A binder for this site, on a bacterial flavin reductase-like domain-containing protein, faces a mixed chemical problem. Exposed tryptophans and a short helical stretch offer nonpolar surface, but serines, arginines and lysines lie close by, and polar groups are costly to bury without a partner. The binder here is a nanobody of 113 residues, and it has to accommodate both kinds of chemistry. All structures and changes in binding come from a computer model that assesses predicted interfaces, and none has been measured.

Target sequence: MKEVSYKDLKFNPFNLLGKEWMLLSAGNEPDGCNTMTISWGHLGCIWGHNDPTVVVYIRPNRYTKTFVDKEDYFTLCVMDASFKKQMAYLGSVSGRDEDKIGKTGLTKVFAENSIYFKEAKLVLVCKKQYAADLKESGFIDKEVFDQAYPNGDLHTMYVGKIEKILVRDDEYLGK

Starting nanobody sequence: QVQLQESGGGLVQAGGSLRLSCAASGNIFNSPNSGWYRQAPGKEREFVAAILENGITFYADSVKGRFTISRDNAKNTVYLQMNSLKPEDTAVYYCASDFMEYWGQGTQVTVSS

Here is the predicted structure of the unmutated complex.
């Protein structure tokens, strides 16, 4: 994989998240790691001019949250369509109950102060800058709250600075 | 937005069949995956079956060959056909979508011996 600038990226973020999905991962080699598949989030800029950030959301009962809360970094990996079955599996089961990463045959890379997958097409290495639980009082459209949180399990929102971007090929690069 | 509602649960004798339905309020064919989970009293919720938007399916080992997950995009509904039911299948069954981001309220399945 090669490192690129965010200025070189070209893609539709709605397709990247909603159609291609991402693996959200955190951990370190001595203590272990976990991952989960996400199709929700944001790519943007905050707290600086041209300062690229991501926003991710994790419900309180997800095992990956314990790793994201402990670590300074998390990664987002976009995988080739040939890995759709592995990604669906990773998004369907808990790492508390089994070694789900091992069952996929994906190769862990402990680098960049974090953990990502060798097979990824795109890796965003993100340093946490801000975390806060969503609050019921913040929902202006109460139907959104009622539909998403009938069990009161509001997401924690994490803002991460994109510190490094790795690509495998030219798929996500402008020409 | 997606809201999920399970139906089709009930009491059945061992060896019997049930078909669970999960009706969605949003467009279910836009969901990256849908799945069924179950929780027996005093146990953790466990994976049962999943179906991807492209139709690929997976099953827990305990239900392979007995259960079939399917989807009808025109009816915005996901199904779980449960055959050869055993008392060990007794649980509250939940459907979920979008990688466990949306959950239904559950439907009780009770299998008597």
């Amino acid at each position: 994989m090669k490192e690129v600038s965010y200025k070189d990226l070209k893609f539709n973020p709605f397709n990247l998240l909603g159609k291609e999905w991402m693996l959200l991962s955190a951990g370190n080699e001595p203590d272990g790691c976990n991952t989960m598949t996400i199709s929700w989030g944001h790519l943007g800029c905050i707290w600086g001019h041209n300062d690229p950030t991501v926003v991710v959301y994790i419900r309180p009962n997800r095992y990956t949250k314990t790793f994201v809360d402990k670590e300074d970094y998390f990664t987002l990996c976009v995988m080739d369509a040939s890995f759709k079955k592995q990604m669906a599996y990773l998004g369907s089961v808990s790492g508390r109950d089994e070694d789900k990463i091992g069952k996929t045959g994906l190769t862990k890379v402990f680098a960049e102060n974090s953990i990502y997958f060798k097979e990824a097409k795109l890796v965003l290495v993100c340093k946490k800058q801000y975390a806060a639980d969503l609050k019921e009082s913040g929902f202006i459209d109460k139907e959104v709250f009622d539909q998403a949180y009938p069990n009161g399990d509001l997401h924690t929102m994490y803002v991460g600075k994109i510190e490094k971007i790795l690509v495998r090929d030219d798929e996500y690069l402008g020409k | 937005q997606v809201q999920l509602q399970e139906s089709g649960g009930g009491l059945v004798q061992a060896g019997g069949s049930l078909r669970l339905s999960c009706a969605a309020s949003g467009n279910i064919f836009n969901s990256p995956n849908s799945g069924w989970y179950r929780q027996a009293p005093g146990k953790e919720r466990e994976f049962v079956a999943a179906i991807l938007e492209n139709g690929i399916t997976f099953y827990a080992d305990s239900v392979k060959g007995r259960f079939t997950i399917s989807r009808d995009n025109a009816k915005n509904t996901v199904y779980l056909q449960m055959n050869s039911l055993k008392p060990e299948d007794t649980a509250v069954y939940y459907c979920a979508s979008d990688f466990m981001e949306y959950w239904g309220q559950g439907t009780q399945v009770t299998v008597s011996s």

Residues are numbered sequentially along each chain, without an antibody numbering scheme. In the starting model, the binder's CDR3 loop meets the target's Trp21, Trp40, Arg59 and Arg62, while CDR2 and nearby framework residues cover the target from Lys85 to Val93. CDR1 reaches the target's Trp21 and Ser92. Each mutant is made from the best design so far and compared with it.

What happens to binding of the target when the binder carries Phe99Arg?

Result: Predicted binding deteriorates sharply. In CDR3, the binder's Phe99 rests its ring among the target's Trp21, Thr37, Ser39, Ala88 and Gly91, and its backbone forms a hydrogen bond with the target's Arg62. With arginine, the model finds no reliable placement for the binder, so there are no new contacts to inspect. A flexible, charged side chain is presumably a poor substitute for a flat nonpolar ring in this uncharged pocket. The starting design remains the best.

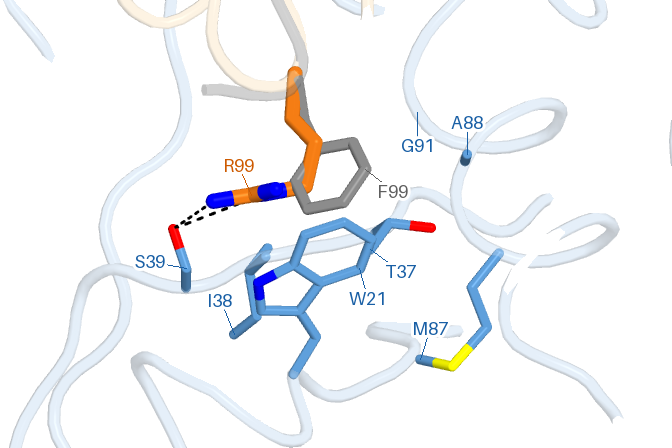
Phe99Arg near the target's Trp21, Thr37, Ser39 and Gly91, with the old side chain in gray, the new one in orange and target residues in blue. Throughout, dashed lines are the polar contacts of just the one model drawn; the text goes by what most predictions agree on, which may be fewer bonds.

Does binding to the target get worse or better with Thr57Ala?

Result: Better, according to the prediction. Position 57 lies in the binder's CDR2, and neither threonine nor alanine holds a lasting contact with the target, so the contacts do not explain the gain. An indirect effect on the loop is possible. Thr57Ala is carried forward.

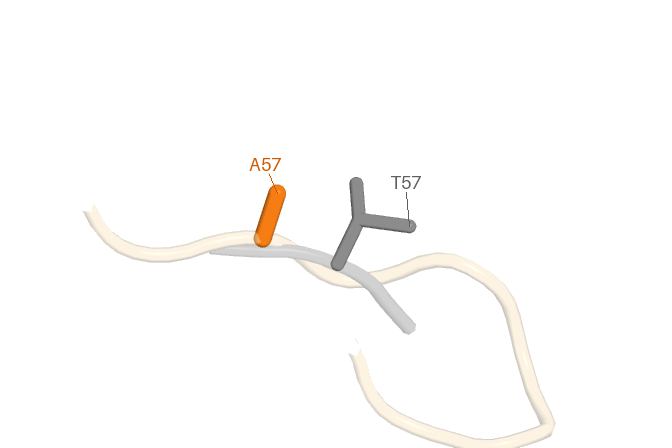
Thr57Ala, with no target residue close enough to be drawn.

Does binding to the target drop with Phe99Tyr?

Result: Yes, it is predicted to drop steeply. Tyrosine keeps the CDR3 ring that lies against the target's Trp21, Thr37, Ser39 and Gly91 and adds only a hydroxyl, yet the model can no longer settle on a bound arrangement. The pocket may lack room for a longer ring with a polar tip. Phenylalanine stays.

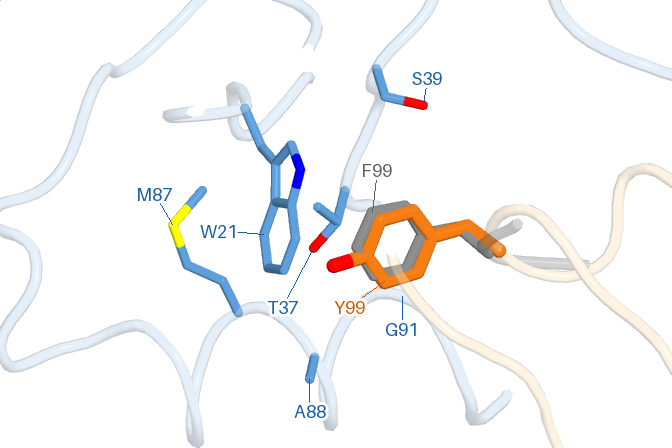
Phe99Tyr beside the target's Trp21, Thr37, Ser39, Ala88 and Gly91.

How would you rate Asn33Leu: helpful, harmful or neutral?

Result: Helpful to predicted binding. In the binder's CDR1, Asn33 makes a hydrogen bond to the target's Ser92. Leucine gives up that bond and leans against the target's Ala88. An exposed hydrogen bond often gains little over the bonds both partners could make with water, so covering a nonpolar spot may be the better bargain. The best design so far is now Asn33Leu + Thr57Ala.

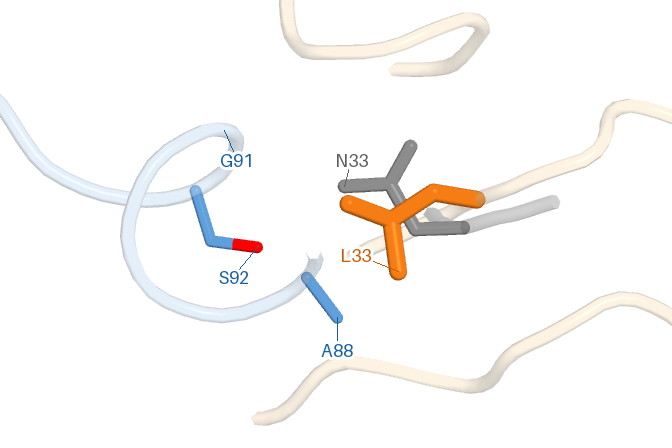
Asn33Leu next to the target's Ala88, Gly91 and Ser92.

What happens to binding when the binder carries Glu101Asp?

Result: Binding is expected to deteriorate. The binder's Glu101, in CDR3, forms salt bridges with the target's Arg59 and Arg62. Aspartate has the same charge but is one carbon shorter, and it loses the bridge to Arg62. It keeps the bridge and backbone hydrogen bond to Arg59, along with the hydrogen bond to the target's His155 and the contact with its Trp40. The shorter reach probably places the charge less well among these partners. Glutamate is retained.

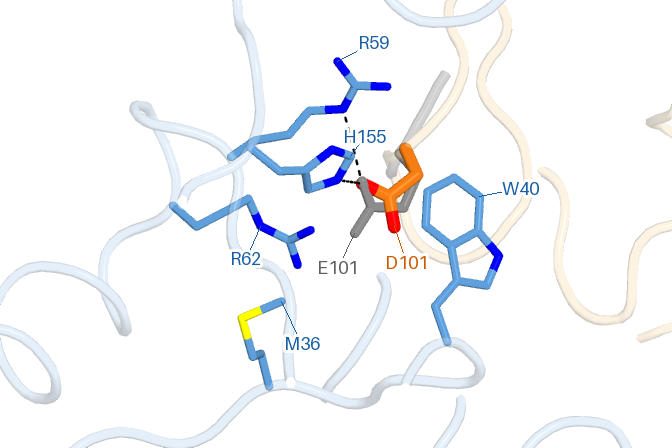
Glu101Asp among the target's Trp40, Arg59, Arg62 and His155.

Is binding worse or better with Tyr102Trp?

Result: Most likely neither, by the model's estimate. At the end of CDR3, the binder's Tyr102 lies against the target's Trp40 and Ala148. Tryptophan keeps these contacts and extends to the target's Gln147. Elsewhere, the binder's Phe99 picks up the target's Ile38, and the binder's Gln3 shifts its hydrogen bond from the backbone of Gln147 to the side chain. The site seems to accept either ring without rewarding the extra bulk, and tyrosine stays.

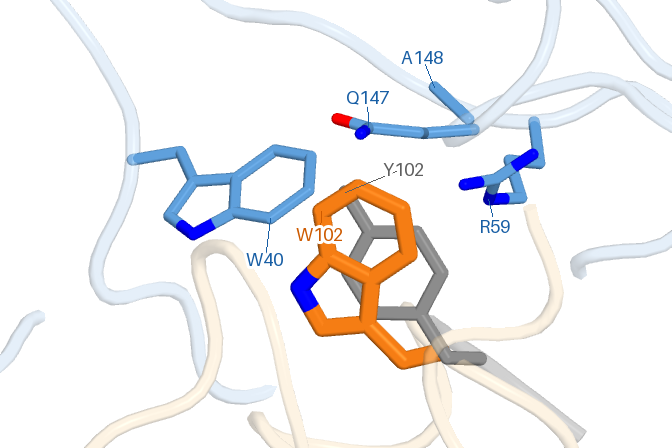
Tyr102Trp near the target's Trp40, Gln147 and Ala148.

Does binding drop with Phe99Tyr now that the binder also has Leu33?

Result: Yes, the predicted drop is again large. This time the model does place the tyrosine. It keeps phenylalanine's contacts with the target's Trp21, Thr37 and Ser39 and the backbone bond to Arg62, gains a hydrogen bond to Trp21, and loses touch with Gly91. The new bond does not rescue the mutant, which suggests that the hydroxyl spoils a close fit. The best design so far keeps Phe99.

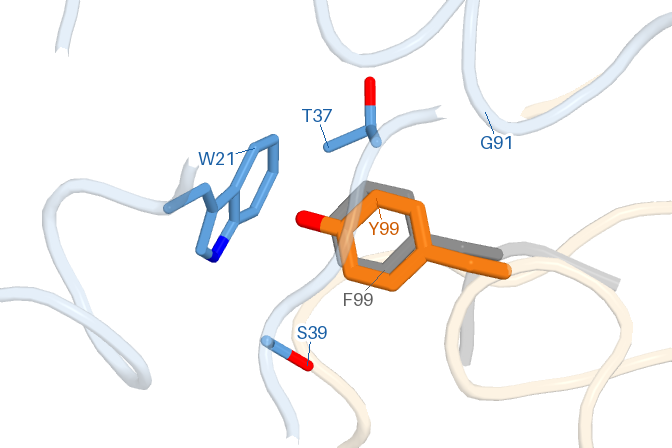
Phe99Tyr with the target's Trp21, Thr37, Ser39 and Gly91.

Is Leu33Pro helpful, harmful or neutral?

Result: Neutral, as modelled. Proline preserves leucine's contact with the target's Ala88 and also meets its Trp21, which the binder's neighboring Pro32 lets go. The binder's Asp98 gains hydrogen bonds to the target's Ser39 and Trp40, while the binder's Gln1 replaces Gln3 against the target's Gln147, without Gln3's hydrogen bond. These changes appear to cancel, and either nonpolar side chain seems able to cover Ala88. Leucine is kept.

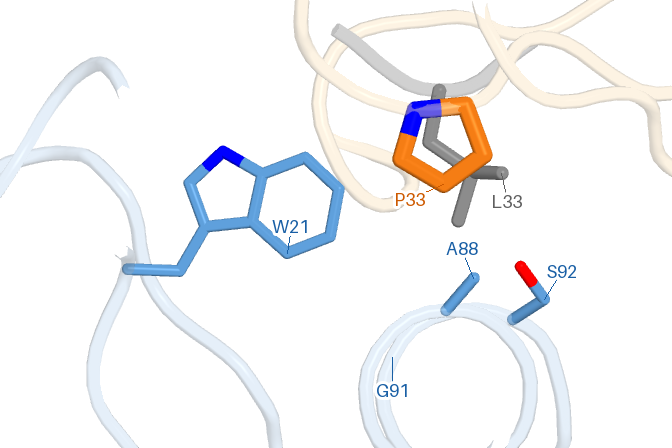
Leu33Pro near the target's Trp21, Ala88, Gly91 and Ser92.

What becomes of binding when the binder carries Ala50Thr?

Result: Predicted binding stays about level. The binder's Ala50, in CDR2, only grazes the target's Ser92, whereas threonine presses against it and forms a hydrogen bond. However, the binder's Phe58 moves off the target's Tyr89 and Ser92 and onto Lys85, and the binder's Glu44 comes near the target's Asp97, a like charge. The local gain may be offset by these shifts. Alanine stays.

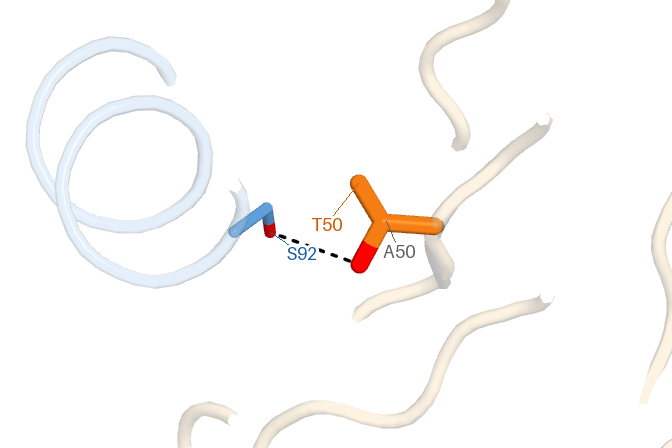
Ala50Thr beside the target's Ser92.

Does binding get worse or better with Phe99Gly?

Result: Much worse, the model predicts. Glycine removes the CDR3 ring from the pocket formed by the target's Trp21, Thr37, Ser39 and Gly91, and keeps no stable contact of its own. The binder's Met100 and Glu101 also lose their hold on the target's Arg62, and a new contact between the binder's Tyr102 and the target's Gln147 does not compensate. Taken with arginine and tyrosine, this suggests that the pocket needs filling by a nonpolar group of just the right shape. Phe99 remains.

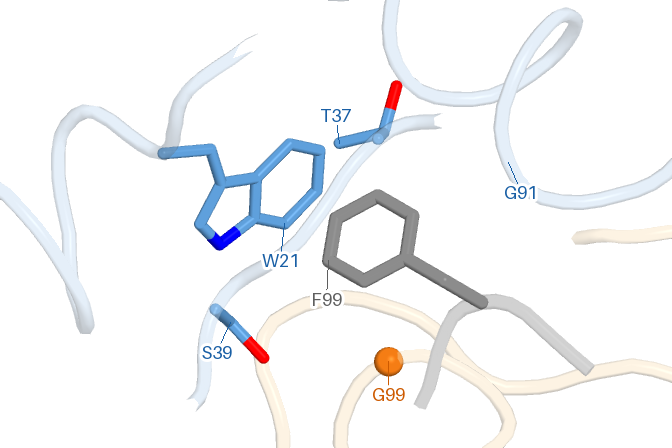
Phe99Gly with the target's Trp21, Thr37, Ser39 and Gly91.

Does binding to the target fall with Ile56Val?

Result: No, it is expected to hold roughly steady. The binder's Ile56, in CDR2, touches the target's Lys85, and valine, one carbon smaller, no longer does so consistently. Brushing a flexible surface lysine probably contributes little. With nothing gained, isoleucine is retained.

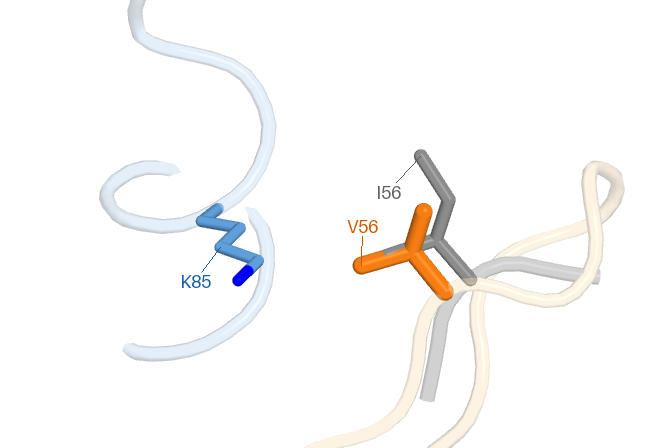
Ile56Val near the target's Lys85.

How would you rate Leu33Ala: helpful, harmful or neutral?

Result: Harmful to computed binding. Alanine loses leucine's contact with the target's Ala88 and makes only a glancing one with Ser92. The binder's Gln3 also loses its hydrogen bond to the backbone of the target's Gln147, and the binder's Met100 parts from the target's Val93. Leucine and proline both reach Ala88 and fare alike, so this CDR1 position appears to need enough nonpolar bulk to span the gap. Leu33 stays.

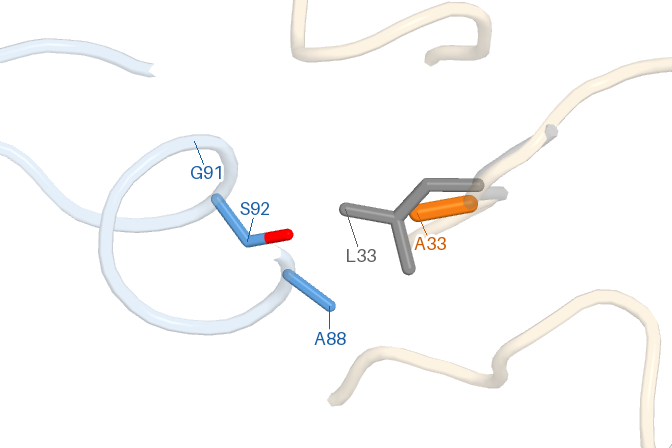
Leu33Ala next to the target's Ala88, Gly91 and Ser92.

What happens to binding when the binder carries Pro32Val?

Result: The model expects binding to deteriorate. Both residues sit against the target's Trp21, and the binder's Phe99 even gains a contact with the target's Ile38, so the contacts do not account for the loss. Proline restricts the backbone and may hold CDR1 in a useful shape that valine supports less well. Pro32 is kept.

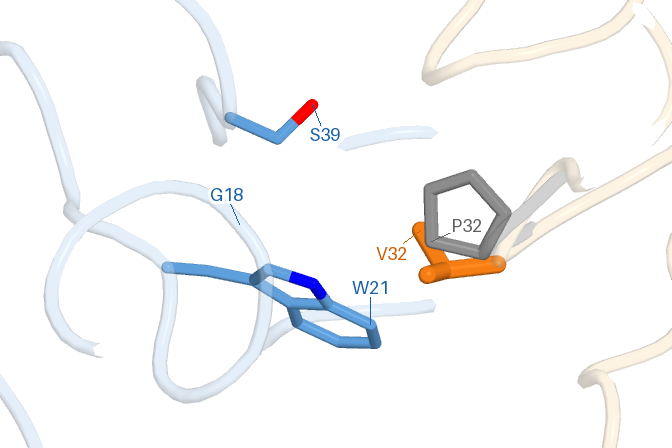
Pro32Val near the target's Gly18, Trp21 and Ser39.

Is binding worse or better with Asn27Ser?

Result: Neither, as far as the prediction can tell. In CDR1, the binder's Asn27 forms a hydrogen bond with the target's Gln147, and the shorter serine makes no persistent contact. The binder's Glu44 also approaches the target's similarly charged Asp97. The lost bond lies at the rim of the interface, where water can presumably replace it at little cost. Asparagine stays.

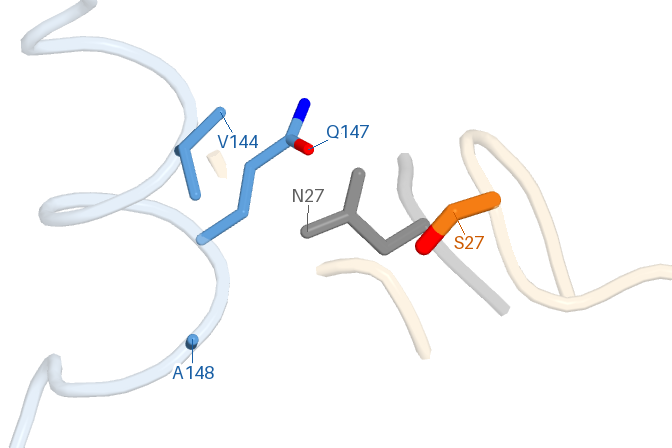
Asn27Ser near the target's Val144, Gln147 and Ala148.

Does binding to the target drop with Met100Pro?

Result: No, it is predicted to climb. The binder's Met100, in CDR3, lies along the target's Arg62, Ser92 and Val93. Proline gives up those side-chain contacts and makes a backbone hydrogen bond to Arg62, while the binder's Glu101 loses its salt bridge to that arginine. Proline may stiffen the loop between Phe99 and Glu101 in a shape suited to the target. The gain also shows that this salt bridge is dispensable here, so its loss may not fully explain the Glu101Asp result. Met100Pro is carried forward.

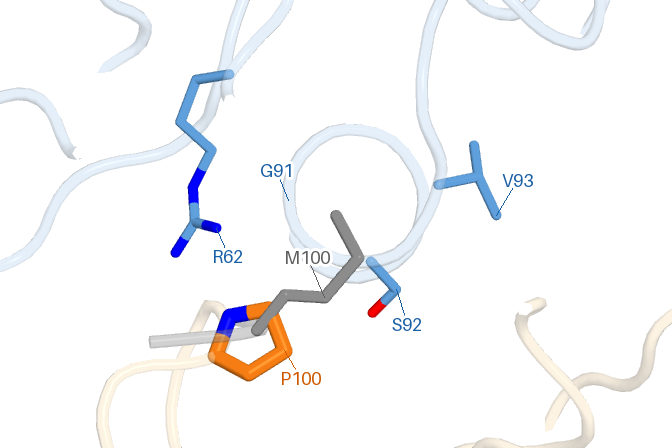
Met100Pro beside the target's Arg62, Gly91, Ser92 and Val93.

The best design overall is Asn33Leu + Thr57Ala + Met100Pro. It is predicted to bind far better than the starting nanobody, although confidence in its modelled interface is only moderate.

Final nanobody sequence: QVQLQESGGGLVQAGGSLRLSCAASGNIFNSPLSGWYRQAPGKEREFVAAILENGIAFYADSVKGRFTISRDNAKNTVYLQMNSLKPEDTAVYYCASDFPEYWGQGTQVTVSS

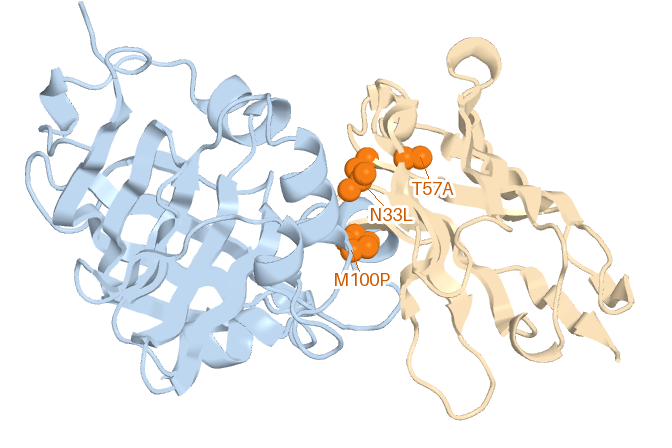
The whole final complex, with the target in pale blue, the binder in pale orange and the side chains that differ from the start as orange spheres.

For this target, the predictions favor an interface built around CDR3. The binder's position 99 wants phenylalanine, fitted among the target's Trp21, Thr37, Ile38, Ser39 and Gly91. Proline is preferred to methionine at 100, and glutamate to aspartate at 101, facing the target's Arg59 and His155. Either tyrosine or tryptophan serves at 102, against the target's Trp40. In CDR1, the predictions favor proline at 32 and a nonpolar residue at 33 that reaches the target's Ala88. Alanine is preferred to threonine at 57 for no evident reason. The binder's Tyr37, Phe47, Leu52 and Phe58 cover the target between Lys84 and Val93, and its Asp61 pairs with the target's Lys103, but no mutant tests their importance.

The changes to avoid, on these predictions, are adding charge or a hydroxyl at 99, emptying that pocket, shortening the side chains at 33 or 101 to alanine or aspartate respectively, and trading Pro32 for valine. Gaining a hydrogen bond at 50, or losing a peripheral contact at 27 or 56, makes little computed difference. What the target appears to reward is a close nonpolar fit, supported by well-shaped loops and an acidic side chain that reaches its basic patch.